# A nanobody against a HicB family protein, one variant at a time

The target, a HicB family protein from Streptomyces (possibly a single domain of it): MITYKATAERRGPFWVVRVDGLPEGEQNTTQGLTWTEAHENARDLVSLVLGIDDDPAAYAVELLLAEASGRTTPTH

The starting nanobody: QVQLVESGGGLVQAGGSLRLSCVVSGSIDSKYRVGWYRQAPGKQRELVAAWSKASNLKYVDSVKGRFTISKDNAKKTVYLQMNSLKPEDTADYFCNLRIYGSTTTDVWGQGTQVTVSS

Here is the predicted structure of the unmutated complex.
């Protein structure tokens, strides 16, 4: 089973999600109002872009919080 | 039961524009995806544009920047705005609904012909 990594960032009232591993030139971003909705919408994006069934047994999306990862952007 | 009727096809000169309409009749209680497909003579049917159940969008590369899928829920109508038309866009255009009920089903319209002359 393939797992697609995705990162979420809070922007205003919604989570903005970027999904990794999709073909170049395809939509790789989506959004949701809640974490659960953002995850569901990321799964939907993978299904749409790849033309595969939205079946939990077929693939997974791992949704990571960009800010919770502890990463900092270098500043100067 | 759900039925789809496309309209808006016709003959147009290259560089021109057309707007296809797809009127949805019946009631849908489930989530669904809307799509436009096209089929040229001797070719397989290909996806042109889709609006997923999560409002994600997909366009085939050859139409990006030229075609726009949209919908008007009050009119139960899905549109495909086609700008900067090229002869290679000549095809029979089909509206599709993929309905995610207890089983996933596809509903197709009868198609509307678009012919782009050079």

Residues are numbered sequentially along each chain, not by an antibody scheme. The target's site includes a helical face with acidic E37, E40 and D44, polar N41 and S47, and hydrophobic L45, L48 and V49. Around it lie loop residues G25 to Q27 and D54, and a strand carrying T29 to Q31.

The nanobody initially engages this site mainly through its CDR2 loop. Each variant is built on the baseline, the best design so far, and ranked against it. All structures and effects on binding are model predictions, with no assay behind them.

## CDR2 between the target's loop and helix

The first variant, L57Q/K58W in CDR2, ranks far worse than the start. Originally, the binder's L57 hydrogen-bonds through its backbone to target Q27, while K58 forms a salt bridge with target E26 and rests against L48. The variant cannot be placed reliably, so its contacts are unknown. Tryptophan cannot supply lysine's positive charge, a plausible cost, but either replacement could be responsible.

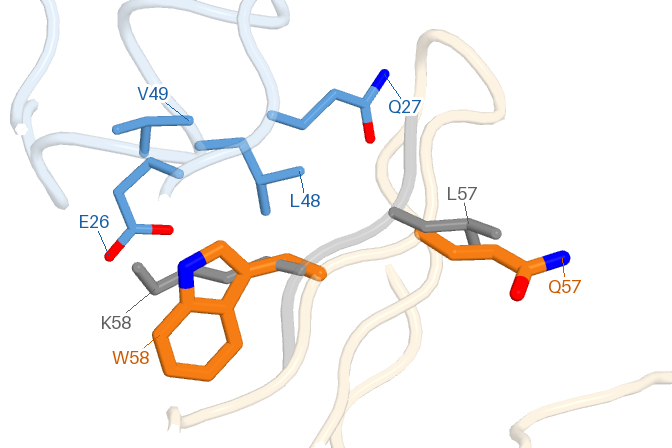
L57Q/K58W laid onto the earlier pose, with old side chains in gray, new ones in orange, and target E26, Q27, L48 and V49 in blue. These views use one predicted model apiece and draw its polar contacts as dashes; the text goes by what most predictions agree on, which may be fewer bonds.

L57Y is predicted to stabilize the complex and becomes the baseline. Tyrosine keeps the backbone hydrogen bond to target Q27 and also lies against that residue, whose flat amide may suit a ring better than a branched leucine. Charge pairings shift too: binder K53 loses its salt bridges to target D44 and D54, which now pair with CDR1's R33 and K31, respectively.

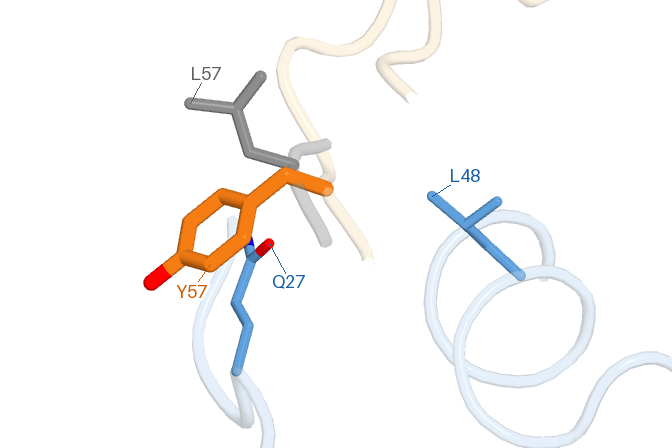
L57Y beside target Q27 and L48.

With Y57 in place, the CDR2 replacement S52H ranks worse. Serine hydrogen-bonds to target D44, whereas histidine only presses against D44 and L48. Farther along the loop, N56 loses its hydrogen bond to target Q27, and Y57 loses its packing there. The larger side chain may be nudging CDR2 out of position.

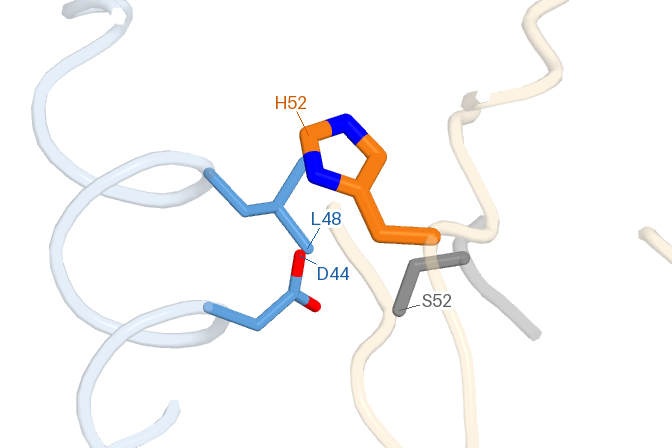
S52H with target D44 and L48.

K31Y/N56F, spanning CDR1 and CDR2, is predicted to destabilize the complex severely. In the baseline, binder K31 pairs with target D54. Binder N56 hydrogen-bonds to target Q27, T30, D44 and the backbone of N41, and sits against L45. No dependable arrangement emerges for the variant. Phenylalanine cannot reproduce the amide's links to loop, strand and helix, although removing the lysine may also contribute.

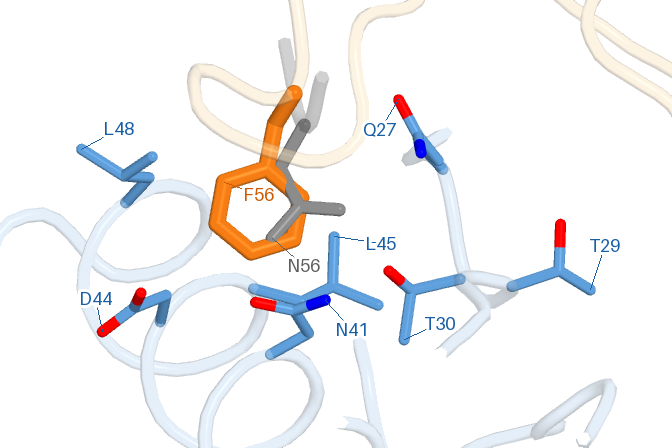
N56F among target Q27, T30, N41, D44 and L45.

Asparagines at two positions, K31N/S52N, rank worse than the baseline. Binder position 31 trades its salt bridge with target D54 for hydrogen bonds to E40 and N41 and contact with E37. N52 keeps serine's bond to target D44. Meanwhile, binder N56 lets go of target D44 and the N41 backbone, picking up the T29 backbone. The new contacts apparently do not repay those lost.

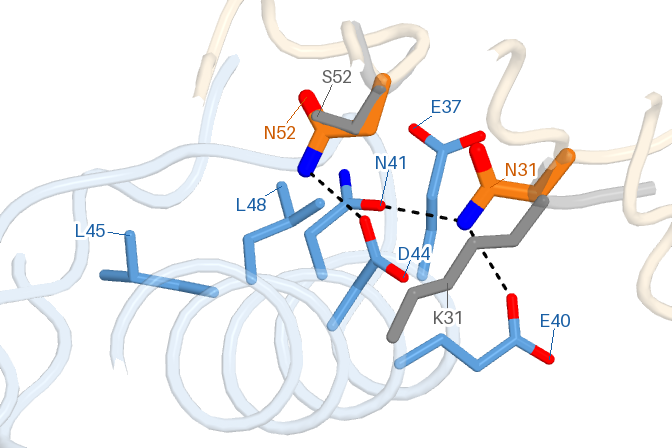
K31N/S52N near target E37, E40, N41 and D44, with the old binder laid onto the new pose.

## Around the target's D44

S52G/Y100F, in CDR2 and CDR3, ranks far better, and both replacements join Y57 in the baseline. Glycine gives up serine's hydrogen bond and only grazes target D44 and L48. Y100 has no consistent partner, and F100 merely brushes target D44 and D54, so these direct contacts do not explain the gain.

Elsewhere, binder K31 switches from target D54 to salt bridges with E37 and E40, and binder K53 settles against E40. Removing a side chain at 52 may let the loops fit the helix better, but this pair cannot assign the credit to either replacement.

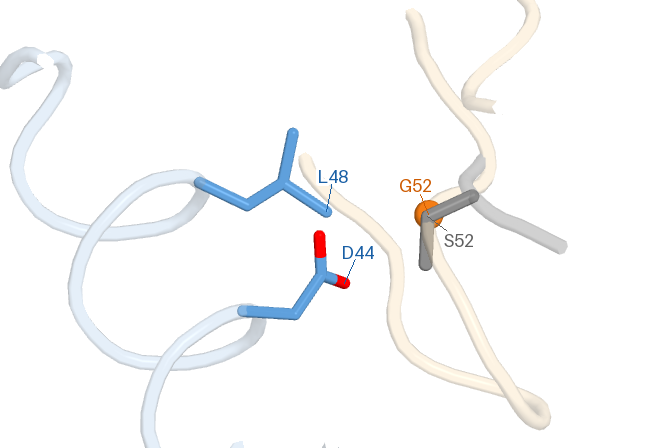
S52G next to target D44 and L48.

G52V is predicted to destabilize the new baseline's complex strongly. Valine leans on target D44, which glycine hardly reaches. Binder R33 loses its salt bridge to that aspartate, and K31 loses those to target E37 and E40, pairing with D44 instead. A branched, nonpolar group here probably crowds the acid and disturbs the charged residues around it.

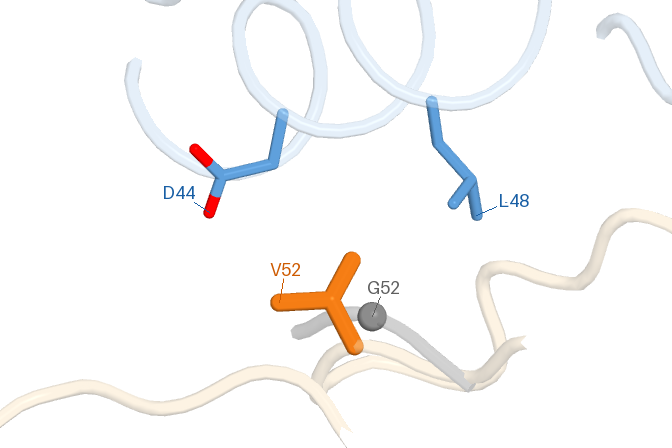
G52V alongside target D44 and L48.

In CDR3, F100R ranks about level with the baseline, so F100 stays. Arginine turns phenylalanine's glancing contact with target D44 into a salt bridge, as might be expected on an acidic surface. At the same time, binder K31 loses target E37 and E40, and K53 no longer rests against E40. The gains and losses may simply cancel.

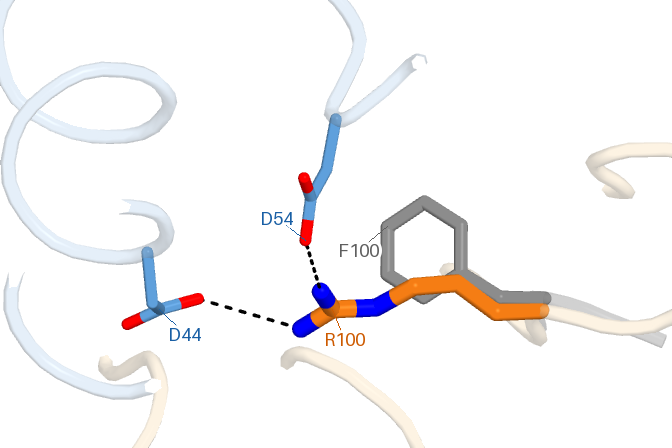
F100R with target D44 and D54, the old binder superimposed on the new pose.

## The target's L48 and its neighbors

A50L, at the start of CDR2, ranks worse. Alanine scarcely reaches target L48, while leucine makes a real hydrophobic contact with it. That looks attractive locally, but binder K31 again loses its salt bridges to target E37 and E40, and K53 its packing against E40. Extra bulk at one end of the helical face may compromise the fit at the other.

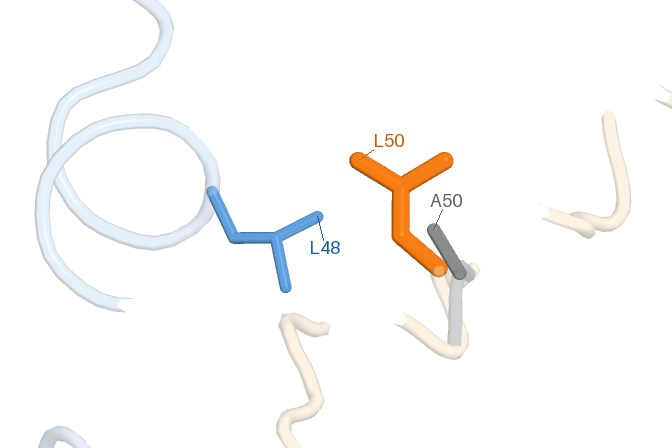
A50L facing target L48.

The CDR2 replacement K58R is predicted to destabilize the complex greatly. Lysine lies along target E26, L48 and V49, forming a salt bridge with E26 and a hydrogen bond to the V49 backbone. Arginine still contacts L48 and V49, and hydrogen-bonds to their backbones, but leaves E26. Positive charge alone seems insufficient here: lysine's shape probably puts that charge where the glutamate can use it.

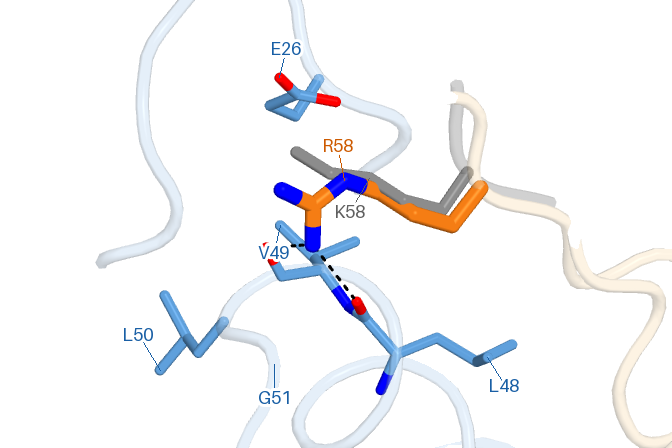
K58R amid target E26, L48, V49, L50 and G51.

R33I/G52S changes CDR1 and restores the original serine in CDR2, and it ranks far worse. In the baseline, binder R33 forms a salt bridge with target D44, hydrogen-bonds to S47 and lies against L48, while G52 makes only faint contact. The variant's position on the target is too uncertain to interpret. Isoleucine cannot make arginine's polar interactions, though the returning serine may share the blame.

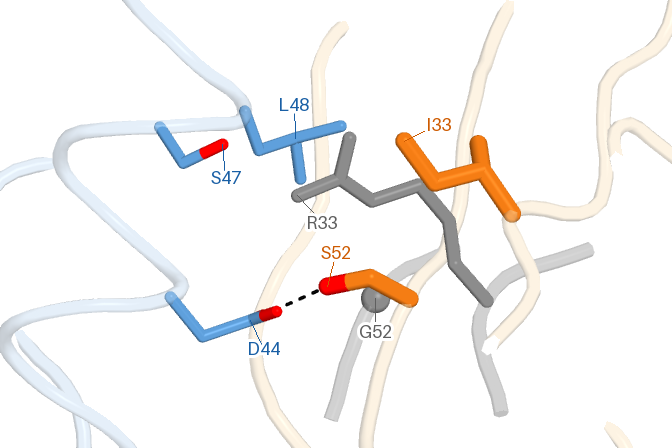
R33I/G52S near target D44, S47 and L48.

## The rim of the interface

Back in CDR3, F100M ranks worse. Phenylalanine's light touch on target D44 and D54 gives way to a methionine with no lasting partner. Binder K31 also loses target E37, and K53 its packing against E40. Unlike arginine, methionine offers no salt bridge in return, which could account for the difference, but why this position affects those contacts is unclear.

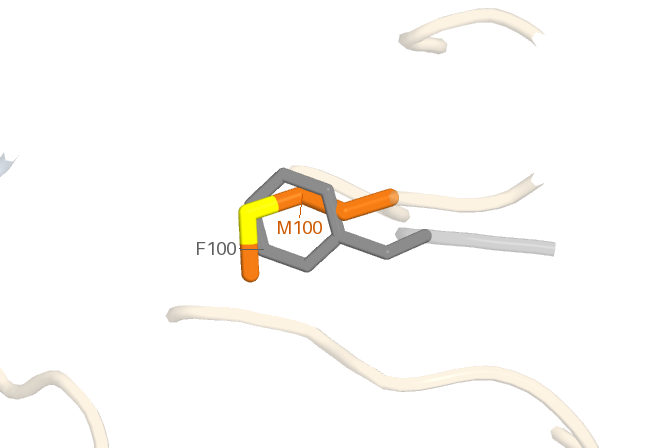
F100M, with the old binder laid onto the new pose and no target residue close enough to draw.

S55H/Y57M, both in CDR2, leaves predicted stability essentially unchanged and is not carried forward. Where serine only skims target Q27 and Q31, H55 makes a backbone hydrogen bond to Q27. M57 keeps its own backbone bond to Q27 but lacks tyrosine's packing. One replacement may offset the other. Binder K31 also loses its salt bridges to target E37 and E40, so a design can hold its rank without them.

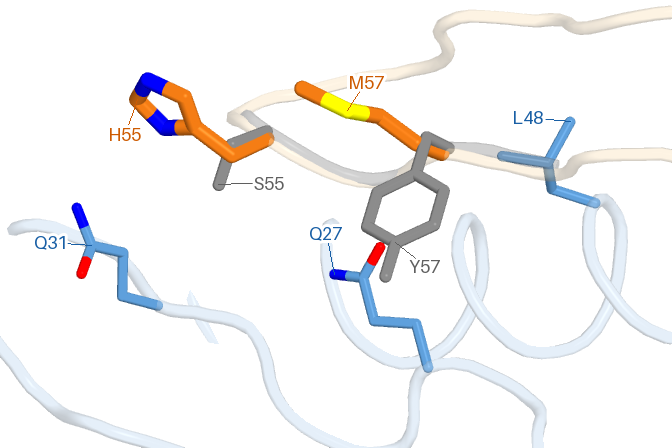
S55H/Y57M beside target Q27, Q31 and L48.

K31H, in CDR1, is predicted to destabilize the complex. Lysine pairs with target E37 and E40, whereas histidine, shorter and mostly uncharged at neutral pH, only just reaches E40. Binder K53 loses its packing against E40 as well. Because this replacement comes alone, it gives the clearest suggestion that a long, positive side chain suits position 31.

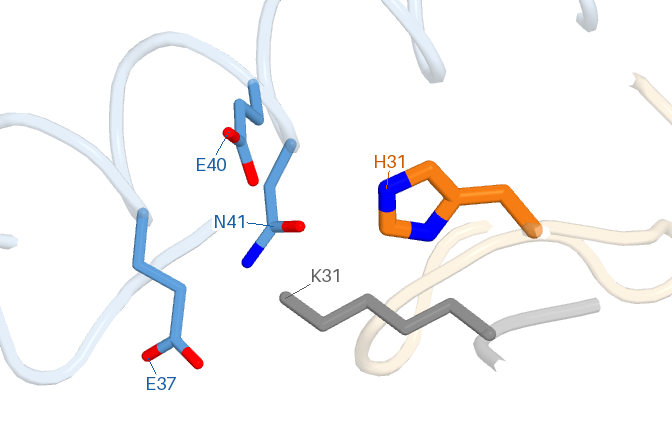
K31H with target E37, E40 and N41.

## The middle of the helical face

Combining CDR1 and CDR2 replacements in R33I/Y57T gives a far worse ranking. It removes the arginine that engages target D44, S47 and L48, along with the ring that lies against target Q27, and no trustworthy placement results. Both variants containing R33I end this way, which points toward the arginine, although neither tests it alone.

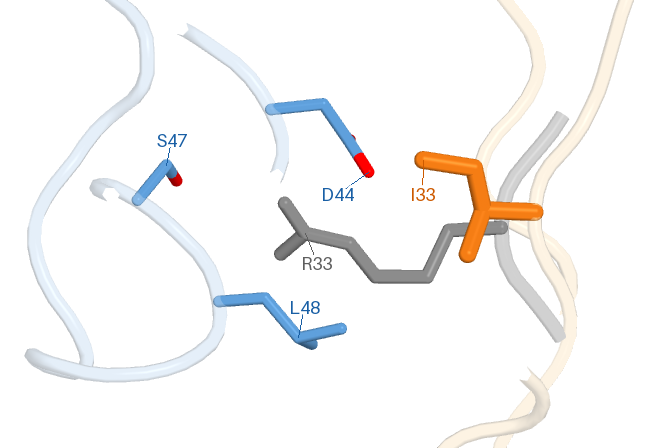
R33I near target D44, S47 and L48, with the variant laid onto the earlier pose.

G52Y ranks far worse than the baseline. The ring presses on target D44 where glycine leaves room. Binder K53 moves its salt bridge from target E40 to E37, and K31 loses E37. As with valine, and histidine before it, added bulk at 52 seems to disrupt more than its own contact is worth.

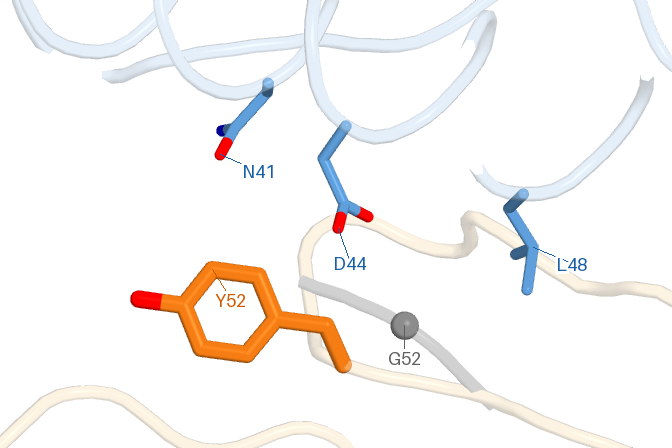
G52Y among target N41, D44 and L48.

The CDR2 pair G52R/S55N is predicted to destabilize the complex substantially. Both positions start with little contact and gain some: R52 forms salt bridges with target D44 and D54, and the N55 backbone hydrogen-bonds to target Q27. However, binder R33 loses its bonds to target D44 and S47, and K31 loses E37. The new arginine may compete with R33 for the same acid, though its effect cannot be separated from that of S55N.

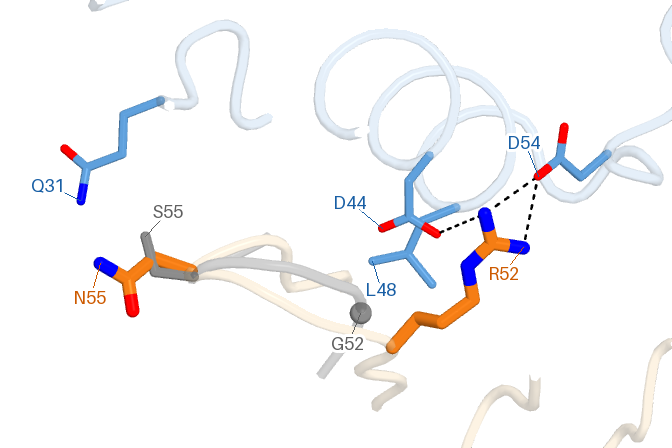
G52R/S55N with target Q31, D44, L48 and D54.

## The whole interface

The best design overall carries S52G/L57Y/Y100F: QVQLVESGGGLVQAGGSLRLSCVVSGSIDSKYRVGWYRQAPGKQRELVAAWGKASNYKYVDSVKGRFTISKDNAKKTVYLQMNSLKPEDTADYFCNLRIFGSTTTDVWGQGTQVTVSS

It ranks far better than the start, and its interface is predicted with moderate confidence.

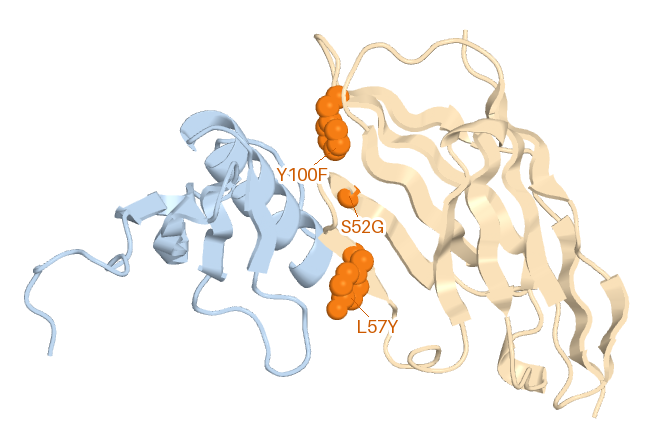
The final complex, with the target in pale blue, the binder in pale orange, and the replacements S52G/L57Y/Y100F as orange spheres.

The predictions favor a binder that meets this acidic site with well-placed positive charges. In CDR1, that means lysine at 31 for target E37 and E40, and probably arginine at 33 for target D44, S47 and L48. In CDR2, K53 also engages target E40, while position 58 calls for lysine rather than arginine to reach target E26, which framework K64 contacts too.

The rest of CDR2 supplies the fit. Asparagine at 56 ties the target's loop, strand and helix together with hydrogen bonds, although it is never replaced alone. Tyrosine is favored over leucine at 57, against target Q27. Positions 50 and 52 do best small, as alanine and glycine. At 100 in CDR3, phenylalanine and arginine rank alike, ahead of methionine.

The predictions argue against bulk at 50 or 52, against histidine at 31 and, more tentatively, against hydrophobic replacements for R33 or N56. On this target, any new contact needs weighing against the ones it displaces.